# Mutational analysis of a nanobody designed against a sigma-70 family factor

The target was a sigma-70 family RNA polymerase sigma factor.

Target sequence: MADPMTMSRLKAYRRNASAIEDIKAELSGKYVADSISVCTPPSYTPHSTRIDGFLPSGDTLSLLCEQARLEREQRSVEEFIKGIEDYQTRRMFVLKFIKGKTYLQIAMQVSGGRMSESGVRMKIQRYLQEK

Starting nanobody, numbered sequentially: EVQLLESGGGEVQPGGSLRLSCAASGFTMSNYPNSWYRQAPGKQREWVSVISHDDIIIYAESVKGRFTISRDNAKNTLYLQMSSLRAEDTAVYYCTSTEPRRSKPRRSITYWGQGTLVTVKP

In silico complex, binder last:
Amino acid sequence: MADPMTMSRLKAYRRNASAIEDIKAELSGKYVADSISVCTPPSYTPHSTRIDGFLPSGDTLSLLCEQARLEREQRSVEEFIKGIEDYQTRRMFVLKFIKGKTYLQIAMQVSGGRMSESGVRMKIQRYLQEK
Amino acid sequence: EVQLLESGGGEVQPGGSLRLSCAASGFTMSNYPNSWYRQAPGKQREWVSVISHDDIIIYAESVKGRFTISRDNAKNTLYLQMSSLRAEDTAVYYCTSTEPRRSKPRRSITYWGQGTLVTVKP
């Protein structure tokens, strides 16, 4: 059963994206000859020689699992936002949680200033309460 | 004393299936990441799959879609269900568990079983 989307999970999106990049950088330093891309979409190079000699340690496997856990969470947030039917509301969520805009910036960009920043905040909050 | 004992290996025709088991004793397997590795004759050992303590599962690309890792916590046993077997899957398969060292970074301990042989022949 899927957990409900919350403000806390949405607010973590950008932090999680940064954490994923940090893990990728750490994994890159652990592989010399071949890289493993099991936690990222690897379909772009299926028959490369990168598997030869690859033997990840338990610590490397733990990082891969953490990356996979974070990527699953990111997809869940992205799917939630993509499923918002109202275009204006969906755009507010993208600008706030994916792009990291302030409520003032969103108010200007979405309504040309007709909606106040508190109006944007309230609309986001009401949408989450209804869902 | 920590022990991992693999079983279920054997000879199988291409396209066939086998289920490997790894019974753990001396520790609780679900507290740690558990992995399968394999080593074909004359080749370097390679990783096959991992299941984390919280059931995050990852497969090597060469086995994705054909192999399924699982764990039965009540039996303290790790499994690898292998389907659509190919000649290149012929190898000794090893079960592992990795105990992280919390107080010092990057110093985990990995326990290994003795392996079970899988042979895929026409």

All structures and changes in binding described here were predicted by computation, and none was measured.

## CDR3 and CDR1

Step 1 introduced S103D into CDR3 of the starting design, the initial parent, and predicted affinity fell. Ser103 had made no consistent contact with the target, and the variant could not be placed with confidence, so the contacts did not explain the loss.

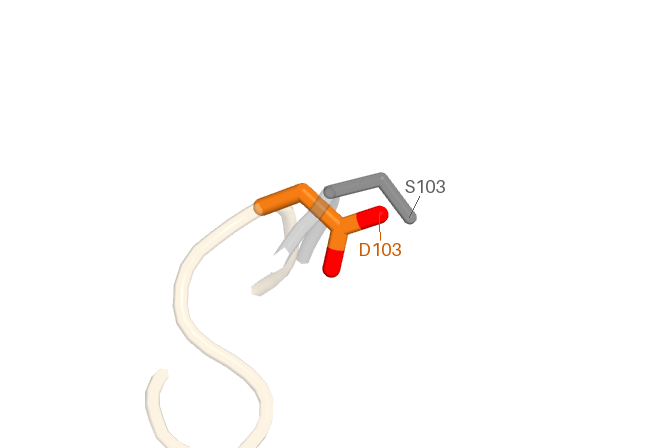
S103D overlaid on the parent's pose, with the old side chain gray and the new one orange; target residues, blue in the close-ups, are too distant to appear here. Throughout, dashed lines are the polar contacts of just the one model drawn; the text counts only contacts that most of the models share.

Step 2 combined S35A in CDR1 with S108R in CDR3 and was predicted to impair binding severely. Ser35 had only grazed target Leu61, whereas Ser108 had hydrogen-bonded to target Asp59. Arginine can pair with aspartate, but may have been too long for a site that serine already reached. No reliable complex emerged, and the two effects could not be separated.

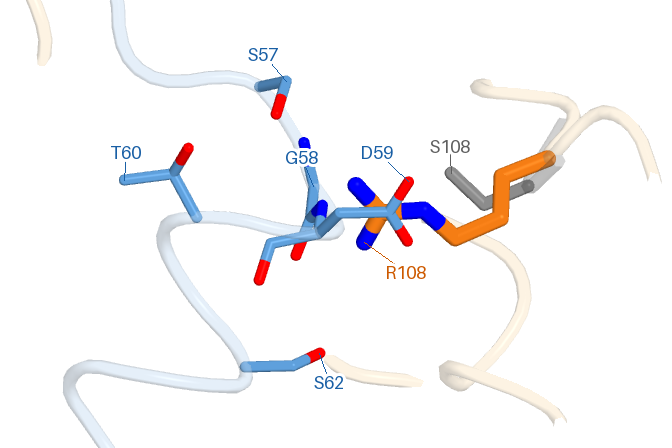
S108R overlaid on the parent's pose, near target Gly58, Asp59 and Ser62.

## CDR2 and the target helix

With I56L in step 3, predicted affinity fell sharply. Binder Ile56 had rested against Cys65 and Arg69, a turn apart on a target helix, while the leucine variant had no dependable pose. Both side chains are hydrophobic and equal in size, which suggested that the branch at isoleucine's β-carbon mattered to the fit or to the shape of CDR2.

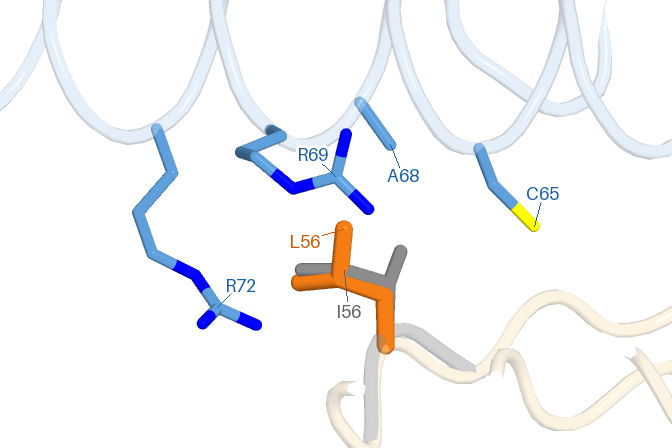
I56L overlaid on the parent's pose, with target Cys65, Ala68, Arg69 and Arg72.

Step 4 paired S52Q with D54E, and predicted affinity again dropped steeply. Ser52 had lain against target Cys65, and Asp54 had formed a salt bridge with target Arg69. The variant's placement was uncertain. The negative charge was preserved, so the added length of one or both side chains was a plausible cause.

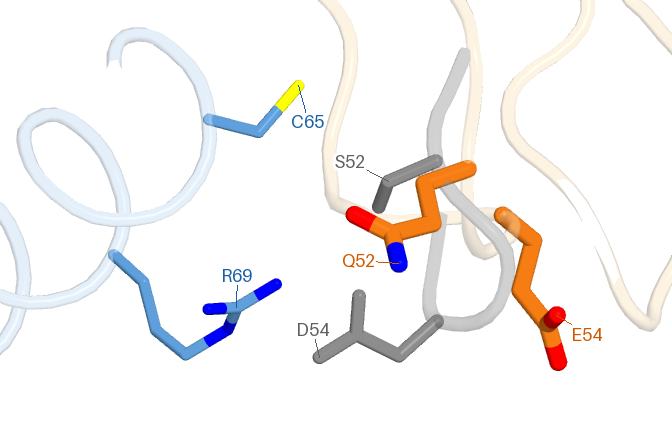
S52Q and D54E overlaid on the parent's pose, beside target Cys65 and Arg69.

In step 5, S52M and I56W together were predicted to impair binding. Both original residues had touched target Cys65, and enlarging them may have crowded that part of the helix. Without a credible pose, this remained an inference.

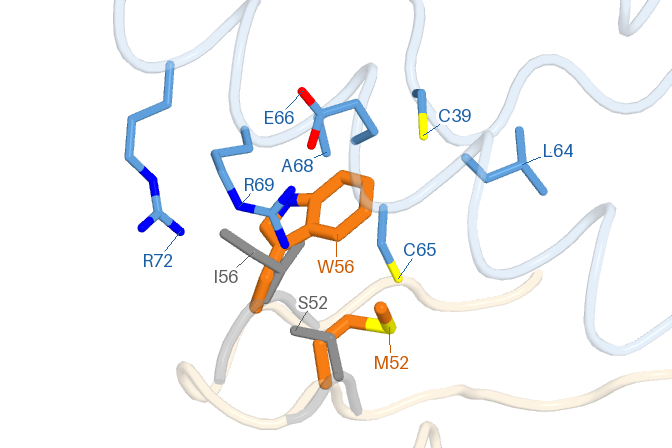
I56W and S52M overlaid on the parent's pose, with target residues including Cys65, Ala68 and Arg69.

Step 6, I56F, caused a large fall in predicted affinity. Isoleucine's contacts with target Cys65 and Arg69 gave way to an unresolved binding mode. As with leucine, hydrophobicity alone seemed insufficient, and a flat ring may have suited the site less well than a compact branched chain.

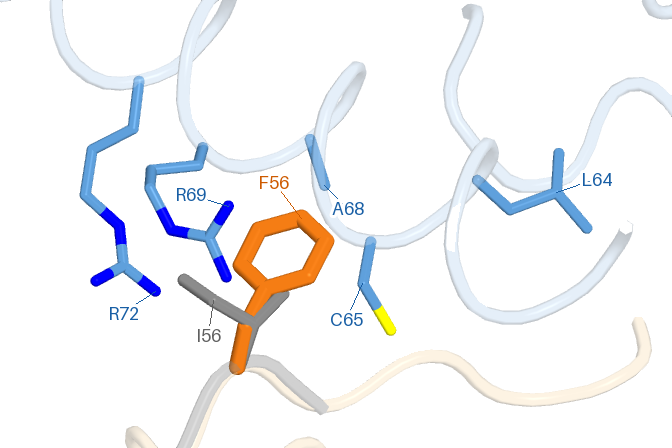
I56F overlaid on the parent's pose, facing target Leu64, Cys65, Ala68, Arg69 and Arg72.

V50M, in step 7, lowered predicted affinity. Val50 had sat against target Leu61 and Cys65. The longer, more flexible methionine may have fitted this nonpolar patch less neatly, although its contacts could not be established.

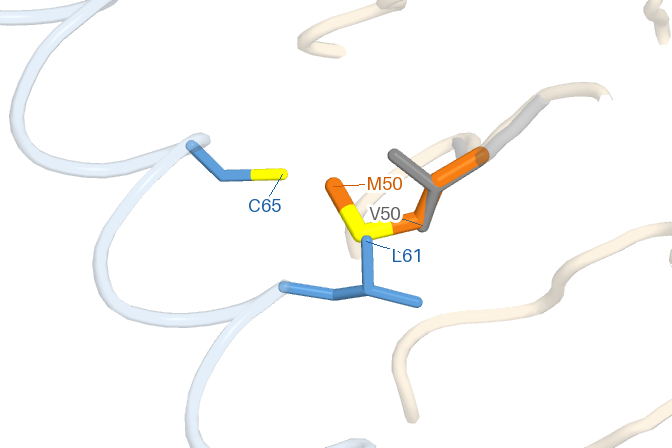
V50M overlaid on the parent's pose, next to target Leu61 and Cys65.

Step 8 made the mutation I57L, which was predicted to impair binding. Binder Ile57 had no persistent target contact, and the variant gave no trustworthy pose. The contacts offered no explanation, though an indirect effect on its two interface neighbours was possible.

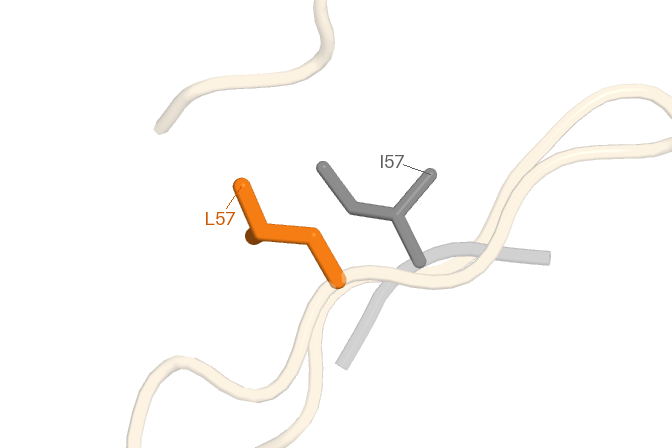
I57L, with no target residue near enough to be drawn.

## CDR3 and CDR2 along the helix

Step 9 brought T98S and I109P into CDR3, and predicted affinity fell markedly. Thr98 had pressed against target Gly58, while Ile109 had no steady partner on the target. Either the lost methyl group or proline's restriction of the backbone could have been responsible, and the complex was too uncertain to distinguish them.

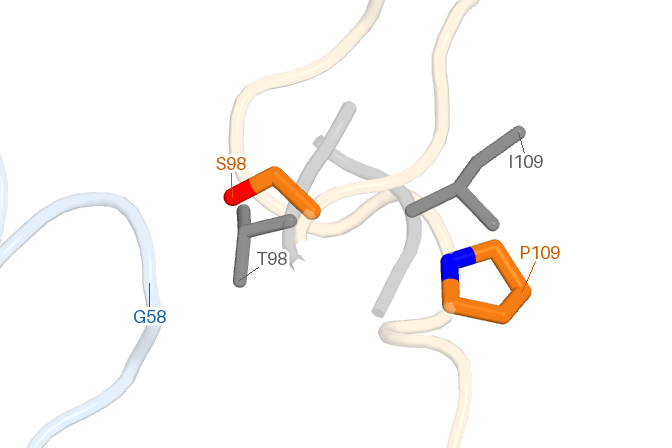
T98S and I109P overlaid on the parent's pose, with target Gly58.

In step 10, V50I with I58R was predicted to impair binding greatly. These CDR2 positions had together covered target Leu61, Leu64 and Cys65, and the variant found no convincing placement. A charge on this nonpolar surface was probably unfavorable, but the extra bulk at binder position 50 may also have contributed.

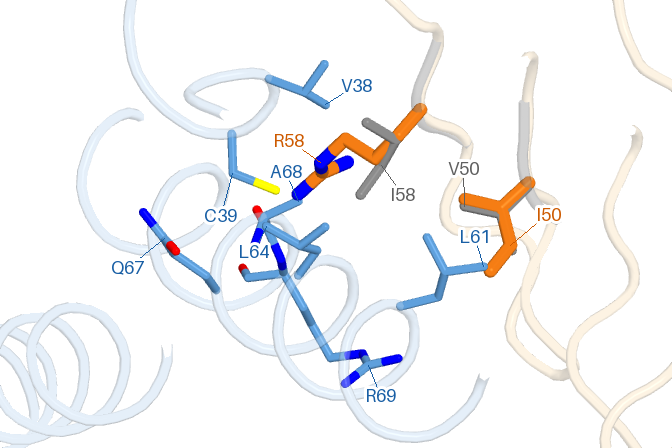
I58R and V50I overlaid on the parent's pose, with target residues including Leu61, Leu64 and Ala68.

In step 11, I58L with R107P was predicted to improve binding. Leu58 lay against target Leu64 and Cys65, as isoleucine had. In CDR3, Arg107 had only brushed target Asp59, and Pro107 made no lasting contact. Leucine may have fitted the patch better, or proline may have stiffened the loop beside binder Ser108, but neither mutation was tested alone. This double mutant replaced the starting design as the parent.

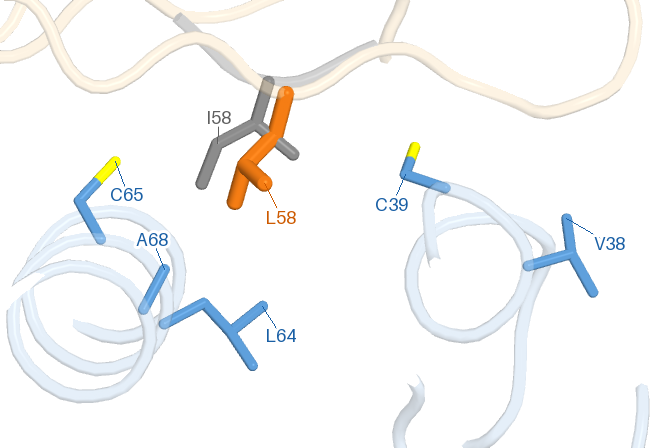
I58L among target Val38, Cys39, Leu64, Cys65 and Ala68.

## CDR1 and the start of the helix

Step 12 added P33L, and predicted affinity rose. Pro33 had made only marginal contact with target Ser62, whereas Leu33 packed against both Leu61 and Ser62 of the target. The nanobody also shifted, so that its Arg101 gained contact with target Leu63 and no longer sat near the like charge of target Lys30. Broader nonpolar packing and reduced repulsion may both have helped. P33L was carried forward with I58L and R107P in the new parent.

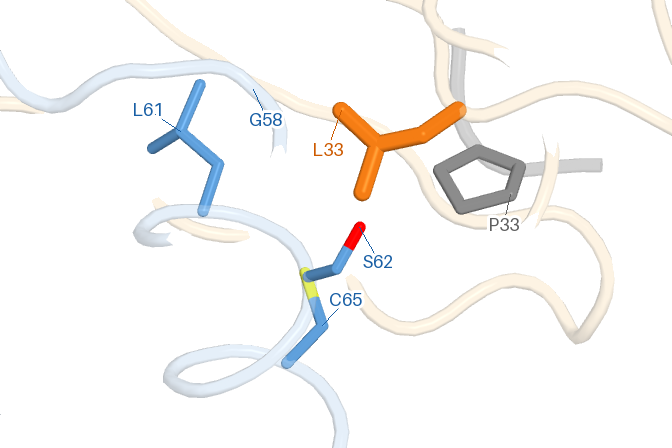
P33L with target Gly58, Leu61, Ser62 and Cys65.

## The CDR2 face and the CDR3 loop

Predicted affinity fell in step 13, which introduced I56Y. Tyr56 retained contact with target Arg69 and reached Ala68 and Arg72 farther along the helix, but gave up isoleucine's contact with Cys65. The new partners apparently did not compensate, consistent with a preference for isoleucine's shape at this position.

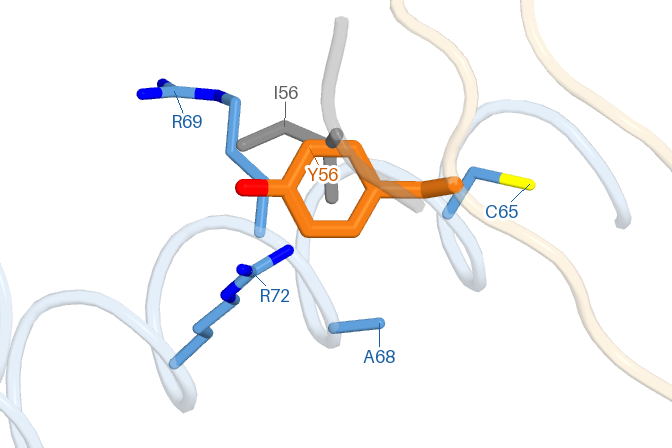
I56Y beside target Cys65, Ala68, Arg69 and Arg72.

Step 14, R106K, left predicted affinity essentially unchanged. Neither side chain at this CDR3 position engaged the target consistently, and the positive charge was conserved. The parent was retained.

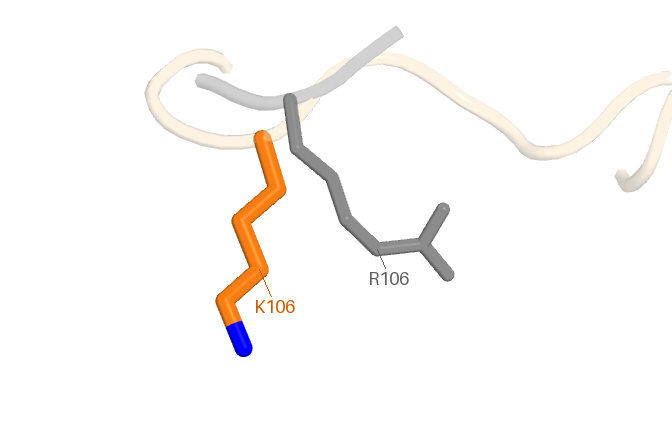
R106K, with no target residue within drawing distance.

Step 15 combined S52G and L58R and was predicted to impair binding strongly. Ser52 had contacted target Cys65, and Leu58 both Leu64 and Cys65, but no reliable arrangement was found for the variant. Glycine may have loosened CDR2, while arginine again put a charge at a nonpolar site. As in step 10, arginine's own effect was not isolated.

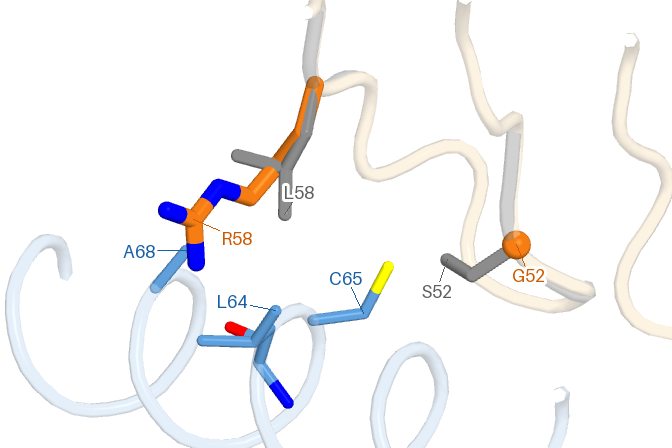
L58R and S52G overlaid on the parent's pose, near target Leu64, Cys65 and Ala68.

With L58D in step 16, predicted affinity fell far below the parent's. Leucine had covered target Leu64 and Cys65, and the aspartate variant could not be positioned confidently. Aspartate is short and costly to remove from water, so this single mutation supported the inference that binder position 58 needed a hydrophobic side chain.

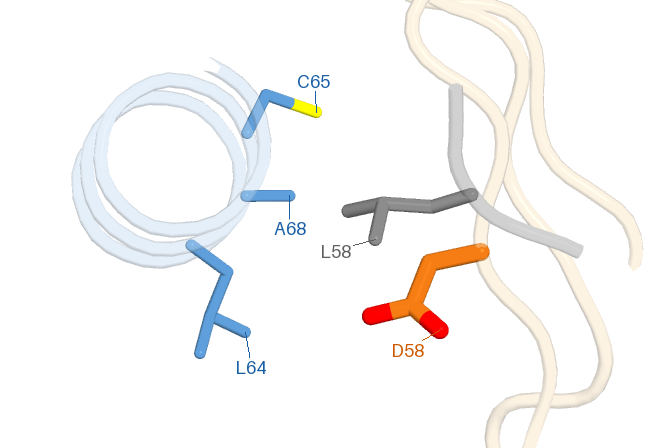
L58D with target Leu64, Cys65 and Ala68.

## The whole interface

The best design was that of step 12, carrying P33L, I58L and R107P. Its predicted binding was much better than that of the starting nanobody, although its interface was modelled with only moderate confidence.

Final sequence: EVQLLESGGGEVQPGGSLRLSCAASGFTMSNYLNSWYRQAPGKQREWVSVISHDDIILYAESVKGRFTISRDNAKNTLYLQMSSLRAEDTAVYYCTSTEPRRSKPRPSITYWGQGTLVTVKP

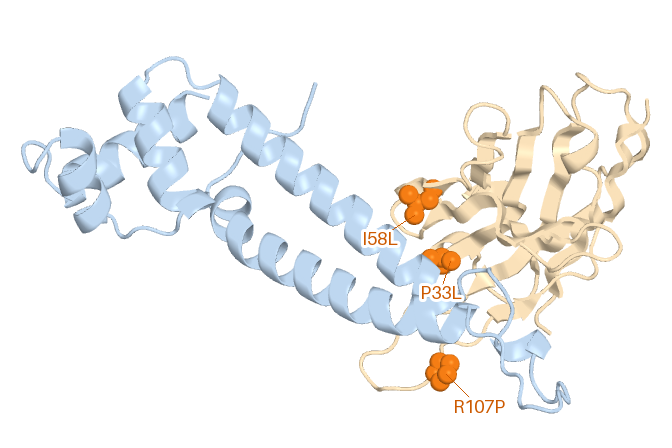
The final complex, with the target pale blue, the binder pale orange and the side chains that differ from the start as orange spheres.

The predictions favored a binder that covered the target's helical patch of Leu61, Leu64 and Cys65 with aliphatic side chains, namely Leu33, Val50, Ile56 and Leu58, alongside a small Ser52. Polar contacts bordered this core. Binder Asp54 and Arg101 formed salt bridges with target Arg69 and Glu26, respectively, and binder Ser108 hydrogen-bonded to target Asp59. Binder Thr98 rested on target Gly58. The framework residues Tyr37, Arg45 and Trp47, which were never varied, together held the target loop at Leu55 and Pro56.

The predictions disfavored charge at binder position 58, leucine or aromatic rings at 56, and methionine at 50. Replacing Ser52, Asp54, Thr98 or Ser108 also accompanied losses, though only in paired mutations. Overall, they favored closely fitting nonpolar side chains against the helix, no added bulk in CDR2 around target Cys65, and preservation of the surrounding polar contacts.